# A minibinder for putative xanthine dehydrogenase subunit A

Our target was the putative xanthine dehydrogenase subunit A from bacteria.

Target sequence: MQAEIYREIARALERGEPLALATVARTRGSTPRKTGAKMVVRADGSFFGTIGGGCGEAEVWQAAMDVLQDGKPRIVTVDLTEPTSGEDKICGGVMDVFVERIG

Starting binder sequence: MNAKELIEILEQWDDSQVEYLSDYIESFGLTIKDYFESLEEAVEKAKNSPNYYFLAHAAVILVNSLIRDPKASKKDIKRALKLLNRIIDEIEAQ

Co-folded model of the target and the binder:
Amino acid sequence: MQAEIYREIARALERGEPLALATVARTRGSTPRKTGAKMVVRADGSFFGTIGGGCGEAEVWQAAMDVLQDGKPRIVTVDLTEPTSGEDKICGGVMDVFVERIG
Amino acid sequence: MNAKELIEILEQWDDSQVEYLSDYIESFGLTIKDYFESLEEAVEKAKNSPNYYFLAHAAVILVNSLIRDPKASKKDIKRALKLLNRIIDEIEAQ
């Protein structure tokens, strides 16, 4: 578990800076991360933490930016079972990622 | 109330159905003060517990909800932030 995620959240809340928090809520199959894995996305698009070790994070990042814009939480289903452009597959499974605004 | 009851209240919290956390916990006959005291007690009793990350998240929910709640004072928000930081300190000390 990543205490650093909660430290980043606390710092942002103290400064009145919004974050989007992505949490892996459910997994099916062999995913790179388990439920409870977290990633925070800041308003400038920078992020901290990981939910998939690189896999599927762009989809989640986009949902996080949308959440920062409108404040509406989202659930993102990330299907990691598909091969990518000639790379060895190191990701698998399907995960549901809950994305919410903090702040 | 105890840590288990507090966690159950937070897990049943639905921001879309109850606009303010203070109104939600008052529906159980409790006050925000009782809620804070219960979370503080849970933190003390949960030392070295695998549930410590859940308590951190519970504190984040509390802070986030208080920021949006017009009934919440700056003192309430500051107290909740101090509690969150204390939980994080305990996690890092393990």
């Amino acid at each position: 578990m990543q205490a650093e995620i909660y430290r980043e959240i606390a710092r942002a809340l103290e400064r009145g800076e919004p974050l989007a928090l992505a949490t892996v809520a459910r997994t099916r199959g062999s995913t790179p991360r388990k439920t409870g894995a977290k990633m925070v996305v800041r308003a400038d698009g920078s992020f901290f933490g990981t939910i998939g070790g690189g896999c599927g994070e762009a989809e989640v990042w986009q949902a996080a930016m949308d959440v920062l814009q409108d404040g509406k939480p989202r659930i993102v289903t990330v299907d990691l079972t598909e091969p990518t452009s000639g790379e060895d597959k190191i990701c698998g499974g399907v995960m549901d990622v809950f994305v919410e605004r903090i702040g | 109330m105890n840590a288990k009851e507090l966690i159950e209240i937070l897990e049943q919290w639905d921001d879309s159905q109850v606009e303010y956390l203070s109104d939600y916990i008052e529906s159980f006959g409790l006050t925000i003060k009782d809620y804070f005291e219960s979370l503080e007690e849970a933190v003390e009793k949960a030392k070295n517990s695998p549930n410590y990350y859940f308590l951190a998240h519970a504190a984040v929910i509390l802070v986030n909800s208080l920021i949006r709640d017009p009934k919440a004072s700056k003192k309430d928000i500051k107290r909740a932030l101090k509690l969150l930081n204390r939980i994080i300190d305990e996690i890092e000390a393990q």

All the structures and binding effects here were predicted by computer, and none was measured in a laboratory.

## Binder helices 4 and 5

Let's begin with a mutant that changed binder asparagine 64 to leucine, leucine 84 to tyrosine and glutamate 92 to asparagine. Asn64 had touched target Ile102 and hydrogen-bonded to the backbone on either side, at Arg101 and Gly103. Leu84 had rested on target Ala10, and Glu92 had formed a salt bridge with target Arg7.

Computed binding went down sharply, and the binder could no longer be placed reliably. A leucine side chain cannot make hydrogen bonds, asparagine has no charge, and tyrosine needs extra room, so any of the three may have contributed.

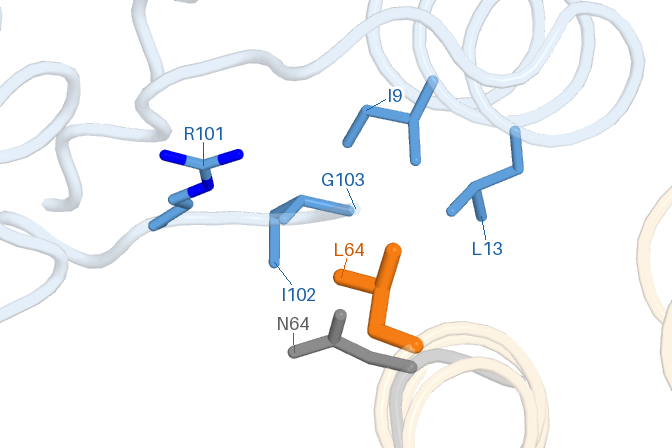
Asparagine 64 to leucine, overlaid on the earlier pose near target Arg101, Ile102 and Gly103, with the old side chain gray, the new one orange and the target blue. Each close-up shows one of several predicted models, with close polar atoms joined by dashes; the text counts only contacts that most of the models share.

The second mutant took binder tyrosine 53 to glutamate, leucine 81 to lysine and aspartate 89 to histidine. Tyr53 had lain against target Gln2 and Tyr6, Leu81 against target Leu13 and Glu14, and Asp89 had paired with target Arg7.

This set was expected to hurt. Glu53 kept its neighbors and gained a hydrogen bond to target Gln2, but Lys81 only grazed its partners and His89 found no lasting contact. Hydrogen bonds also vanished from binder His57 to target Tyr6, and from binder Asn85 to target Arg7 and Glu14. Those losses probably outweighed the gain.

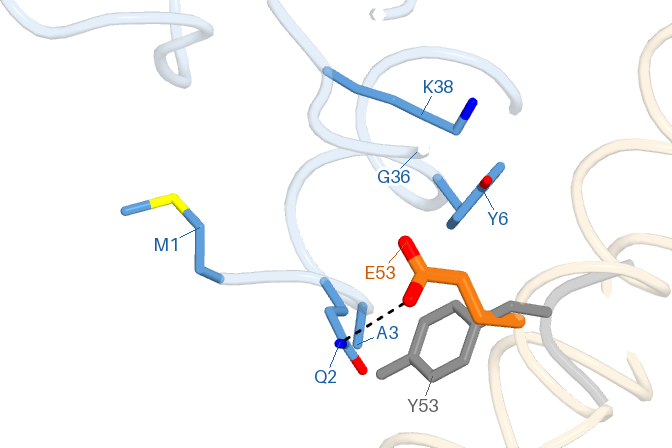
Tyrosine 53 to glutamate, with target Gln2, Ala3 and Tyr6.

Next came binder leucine 81 to tyrosine and aspartate 89 to tyrosine, again at the contact with target Leu13 and Glu14 and the salt bridge to target Arg7.

Computed binding fell far below that of the starting design, and no trustworthy pose emerged. The missing charge and the bulk of the rings were both plausible causes.

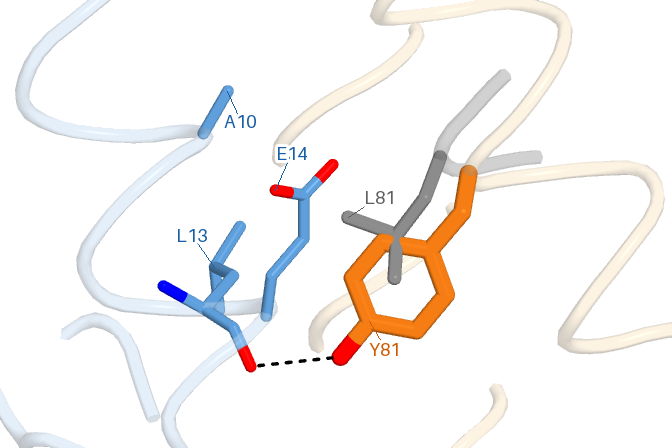
Leucine 81 to tyrosine, beside target Ala10, Leu13 and Glu14.

What about binder asparagine 64 to threonine with leucine 81 to isoleucine? The asparagine had bonded to the backbone at the target's C-terminus, and the leucine had met target Leu13 and Glu14.

The pair was expected to hurt badly, and the binder's position became uncertain. Threonine is shorter than asparagine and may have been unable to reach the same backbone groups.

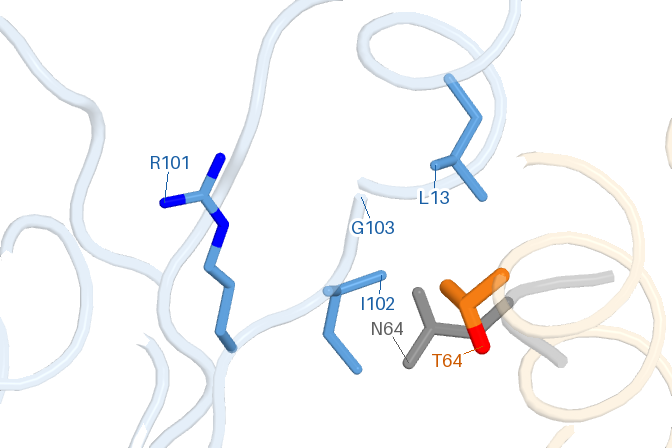
Asparagine 64 to threonine, near target Arg101, Ile102 and Gly103.

The fifth mutant changed binder leucine 81 to threonine, beside target Leu13 and Glu14, and isoleucine 88 to leucine. Ile88 had sat against target Tyr6 and Arg7.

Computed binding went down steeply, leaving no dependable pose to inspect. Perhaps the small, polar threonine covered target Leu13 poorly.

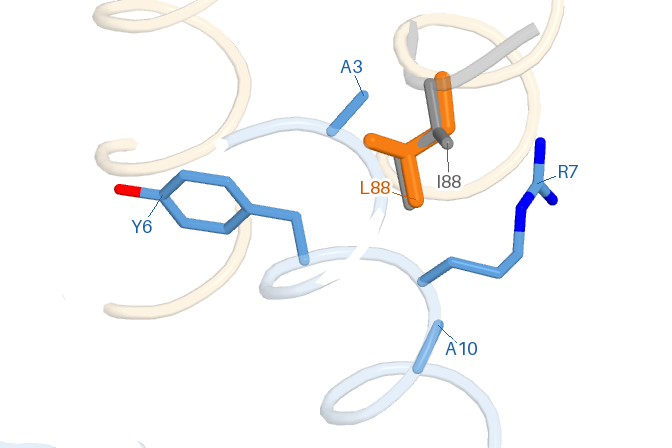
Isoleucine 88 to leucine, among target Ala3, Tyr6, Arg7 and Ala10.

Now consider binder valine 63 to isoleucine, leucine 81 to isoleucine and isoleucine 88 to leucine. Val63 had touched target Leu13, Leu81 target Leu13 and Glu14, and Ile88 target Tyr6 and Arg7.

Computed binding went up, and this mutant became the running best, with all three replacements carried forward. Each new side chain kept its predecessor's partners. Elsewhere, binder Asp15 gained a salt bridge to target Lys38, and binder Val18 and Ile67 reached target Phe98 and Gly103, respectively, while binder Val60 left target Ile9.

Reshaping the hydrophobic surface may have seated the binder better, though we cannot credit any one replacement. Notice that Ile81 and Leu88 had each appeared in a losing mutant, which cast suspicion on the threonines that accompanied them.

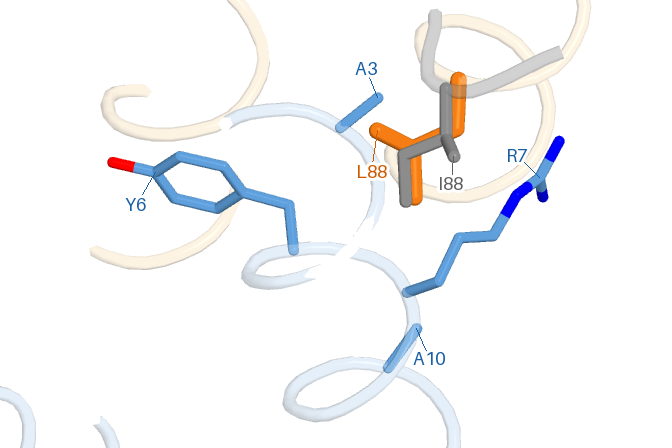
Isoleucine 88 to leucine, facing target Tyr6 and Arg7.

## Around target Arg7

On that new background came binder leucine 88 to glutamate and glutamate 92 to lysine. Leu88 had leaned on target Tyr6 and Arg7, and Glu92 had paired with the same arginine.

These replacements were expected to hurt severely, and the prediction settled on no clear arrangement. They probably put a charge into a hydrophobic contact while turning attraction to the arginine into repulsion.

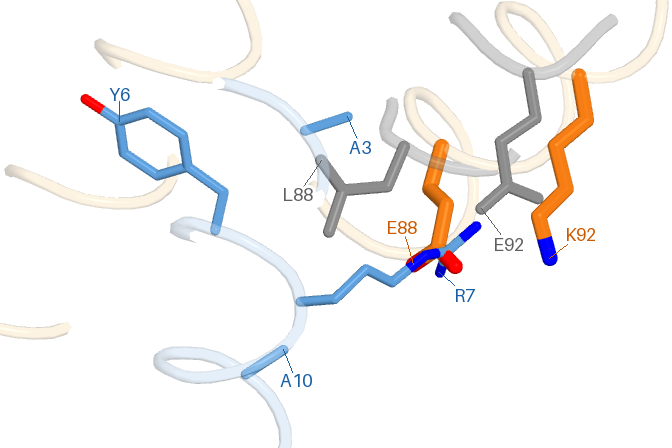
Leucine 88 to glutamate and glutamate 92 to lysine, overlaid on the earlier pose by target Tyr6 and Arg7.

The eighth mutant altered those same contacts with target Tyr6 and Arg7, taking binder leucine 88 to phenylalanine and glutamate 92 to lysine.

Computed binding again went down a long way, with no reliable pose. Keeping position 88 hydrophobic was not enough, which suggested that a lysine near target Arg7 was a liability.

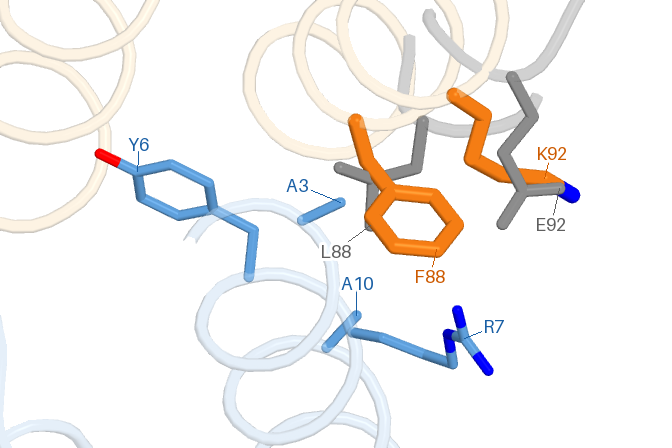
Leucine 88 to phenylalanine and glutamate 92 to lysine, with target Ala3, Tyr6 and Arg7.

## The target's strands and neighboring helix

The next mutant combined binder aspartate 15 to tyrosine, glutamate 19 to proline and asparagine 64 to threonine. Asp15, in a loop, had touched target Gly36 and paired with target Lys38. Glu19, in helix 2, had bridged to target Arg26 while lying against target Ile75 and Phe98. Asn64 had held the target's C-terminal backbone.

Together they were expected to hurt greatly. Tyr15 moved to target Phe98 and Pro19 to target Pro73, with the salt bridges gone. Thr64 only brushed its former partners, and binder Val18 lost target Thr23 and Phe98. Removing the polar anchors likely let the binder slip, and proline may also have disturbed its helix.

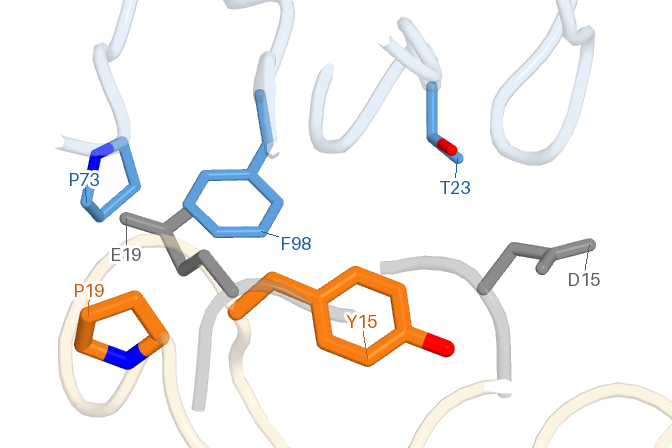
Aspartate 15 to tyrosine and glutamate 19 to proline, with the old binder overlaid on the new pose near target Thr23, Pro73 and Phe98.

Across from the target's helix, another mutant changed binder tyrosine 53 to tryptophan, asparagine 85 to histidine and leucine 88 to asparagine. Tyr53 had touched target Gln2, Asn85 had hydrogen-bonded to target Arg7 and Glu14, and Leu88 had covered target Tyr6 and Arg7.

Computed binding dropped heavily. Without a credible pose, we can only suspect that hydrogen bonding and hydrophobic contact suffered together.

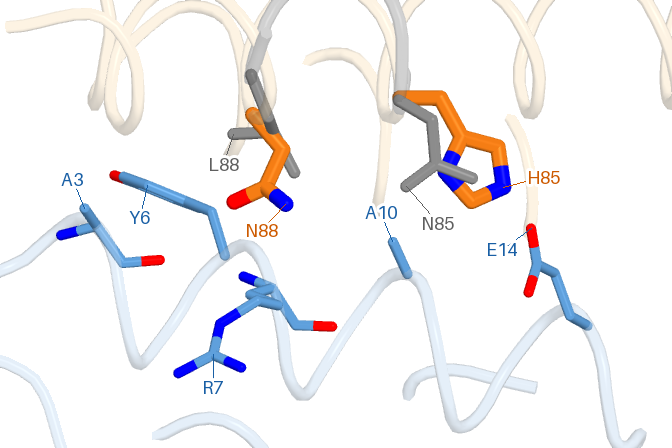
Leucine 88 to asparagine and asparagine 85 to histidine, near target Tyr6, Arg7 and Glu14.

Then came binder aspartate 15 to tyrosine with asparagine 64 to threonine. The old residues had engaged target Gly36 and Lys38, and target Arg101 through Gly103, respectively.

This pair was expected to hurt a great deal, and the binder had no well-defined placement. So a large loss did not require the proline, and disturbing one or both of these polar anchors was apparently enough.

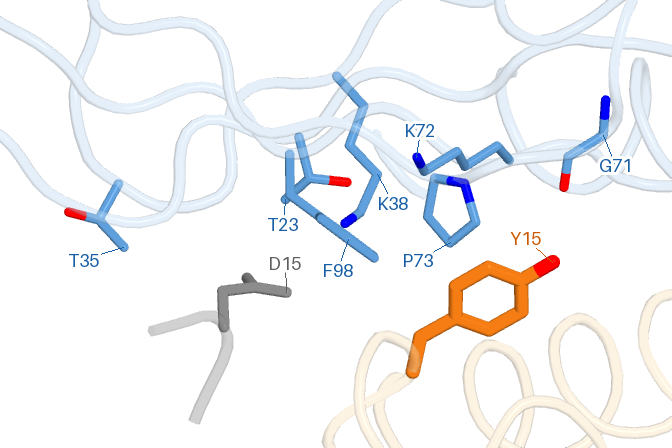
Aspartate 15 to tyrosine, overlaid on the earlier pose among target Thr23, Lys38 and Phe98.

The twelfth mutant took binder aspartate 15 to asparagine, at the salt bridge with target Lys38, and leucine 88 to glutamate, at the contact with target Tyr6 and Arg7.

Computed binding went down by a wide margin, and no firm pose remained. Asparagine kept roughly the aspartate's shape without its charge, and glutamate was probably too polar for the leucine's site, but we cannot separate their effects.

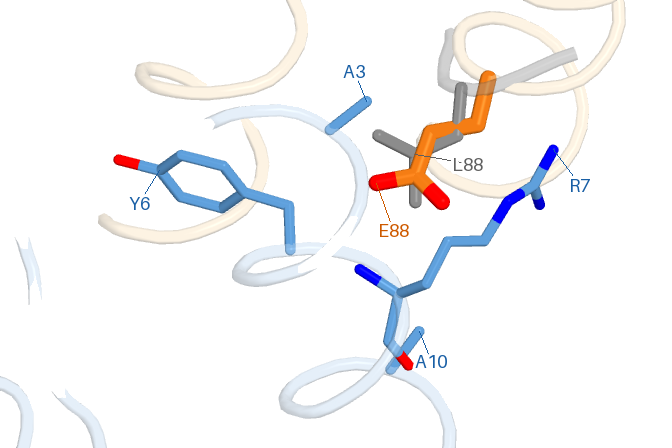
Leucine 88 to glutamate, overlaid on the earlier pose beside target Tyr6, Arg7 and Ala10.

## Behind and along the binding face

Now take binder tyrosine 24 to phenylalanine, in helix 2, and alanine 42 to leucine, in helix 3. Neither old residue had made a persistent contact with the target.

Computed binding went up strongly, and both replacements were carried forward in the new running best. Phe24 and Leu42 made no regular contact either. However, binder His57 gained a contact with target Leu21 and a hydrogen bond to target Glu100, and binder Val60 regained target Ile9. Binder Ile63 and Ile67 let go of target Leu13 and Gly103.

Direct contacts at the replaced positions did not explain the gain. More hydrophobic side chains may have adjusted how the binder's own helices fitted together.

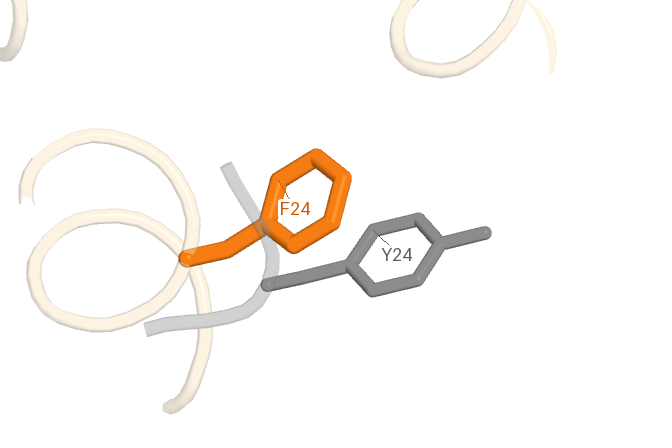
Tyrosine 24 to phenylalanine, with no target residue near enough to be drawn.

From there, a mutant changed binder isoleucine 61 to methionine and leucine 88 to glutamine. Ile61, in helix 4, had only skimmed target Glu100 and Ile102, while Leu88 still lay against target Tyr6 and Arg7.

The combination was expected to hurt substantially, and the complex could not be modelled with confidence. A polar residue at 88 was again a suspect, although methionine may have shared the blame.

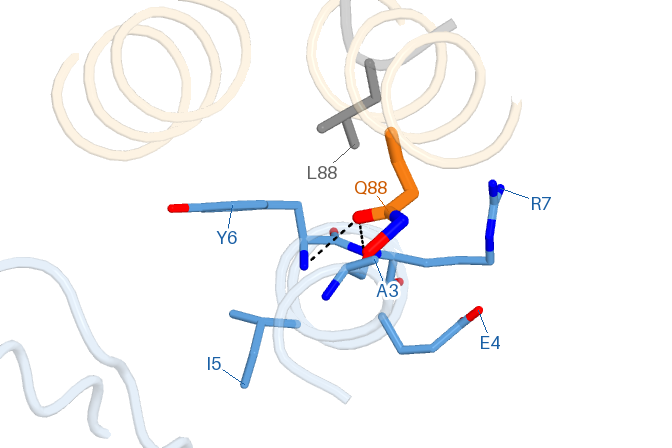
Leucine 88 to glutamine, near target Ala3, Tyr6 and Arg7.

The same binder positions then went from isoleucine 61 to glutamate, at the light contact with target Glu100 and Ile102, and from leucine 88 to glycine, over target Tyr6 and Arg7.

Computed binding went down. Glu61 sat close to the like charge of target Glu100, and Gly88 scarcely reached target Ala3 and Arg7. Binder Ser16 gained backbone hydrogen bonds with target Ala25 and Arg26, but binder Asp15 traded target Thr23 and Lys38 for Thr35. Repulsion, an emptied contact and the lost salt bridge probably cost more than the new bonds returned.

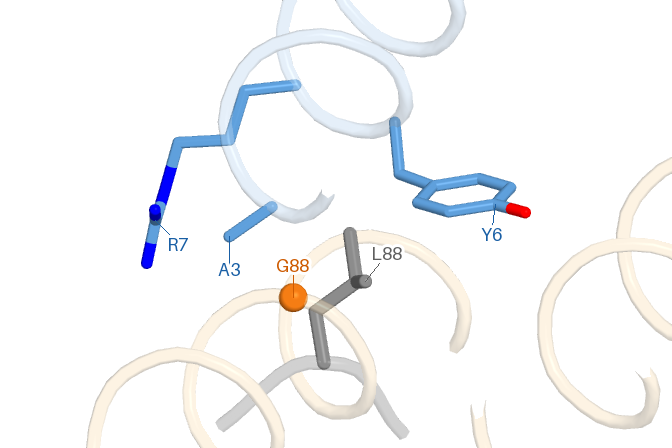
Leucine 88 to glycine, opposite target Ala3, Tyr6 and Arg7.

Another mutant brought together binder aspartate 15 to glutamate, leucine 88 to phenylalanine and glutamate 92 to leucine. Asp15 had touched target Thr23 and Gly36 and paired with target Lys38. Leu88 had met target Tyr6 and Arg7, and Glu92 had touched target Ala3 while bridging to that arginine.

These replacements were expected to hurt. Glu15 kept the salt bridge, but Phe88 retained only target Tyr6 and Leu92 only target Ala3. Binder His57 lost target Tyr6, although binder Ser16 and Tyr53 gained backbone hydrogen bonds. A looser hold on target Arg7 was a likely cause. The drop was milder than when Phe88 came with Lys92, consistent with repulsion in that case, though the backgrounds differed.

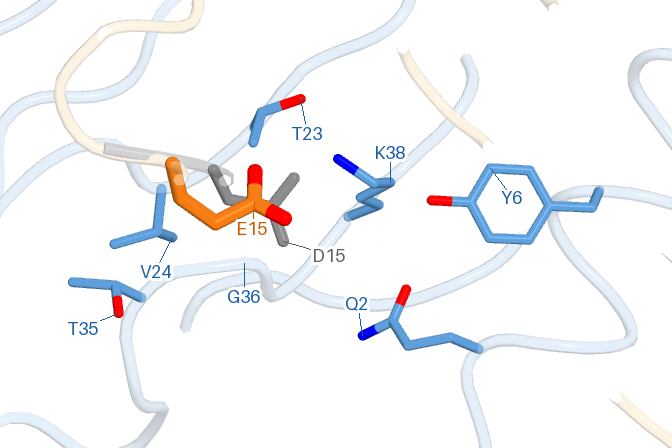
Aspartate 15 to glutamate, among target Thr23, Thr35, Gly36 and Lys38.

## The whole interface

The best design overall was the thirteenth mutant, with computed binding far above the start. It carried Phe24 and Leu42 along with the earlier Ile63, Ile81 and Leu88.

Final binder sequence: MNAKELIEILEQWDDSQVEYLSDFIESFGLTIKDYFESLEELVEKAKNSPNYYFLAHAAVILINSLIRDPKASKKDIKRAIKLLNRILDEIEAQ

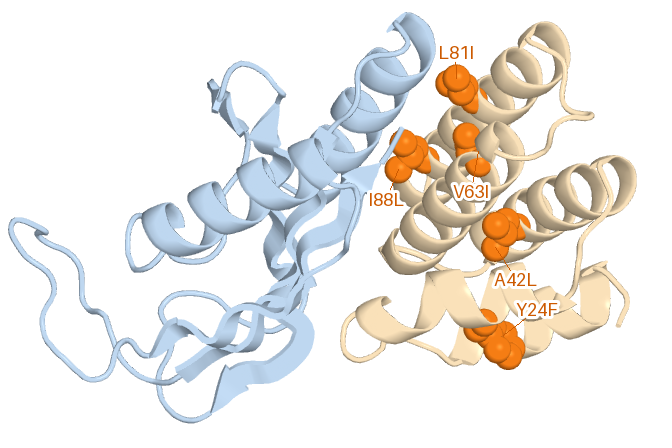
The final complex, with the target pale blue, the binder pale orange and the side chains that differ from the start as orange spheres.

So what did this target want? Along its N-terminal helix, the predictions favored medium-sized aliphatic side chains: binder Leu88 on target Tyr6 and Arg7, Ile81 on target Ala10, Leu13 and Glu14, and Leu84 on target Ala10. Binder Tyr53, Ala56, His57 and Val60 surrounded target Tyr6, with the histidine also hydrogen-bonding to target Lys38 and Glu100. Over the strands, binder Val18 covered target Thr23 and Phe98.

They also favored acidic residues opposite the target's positive charges: binder Asp89 and Glu92 at target Arg7, supported by hydrogen bonding from binder Asn85, then Asp15 at target Lys38 and Glu19 at target Arg26. Binder Asn64 supplied an amide for the target's C-terminal backbone, and away from the contacts, the hydrophobic pair at binder positions 24 and 42 was expected to help.

The predictions disfavored mutants that removed those acids or that amide, put polar or aromatic residues at binder positions 81 or 88, cut 88 down to glycine, or set like charges near target Arg7 or Glu100. Every mutant carried several replacements, so each preference at a single position remained an inference.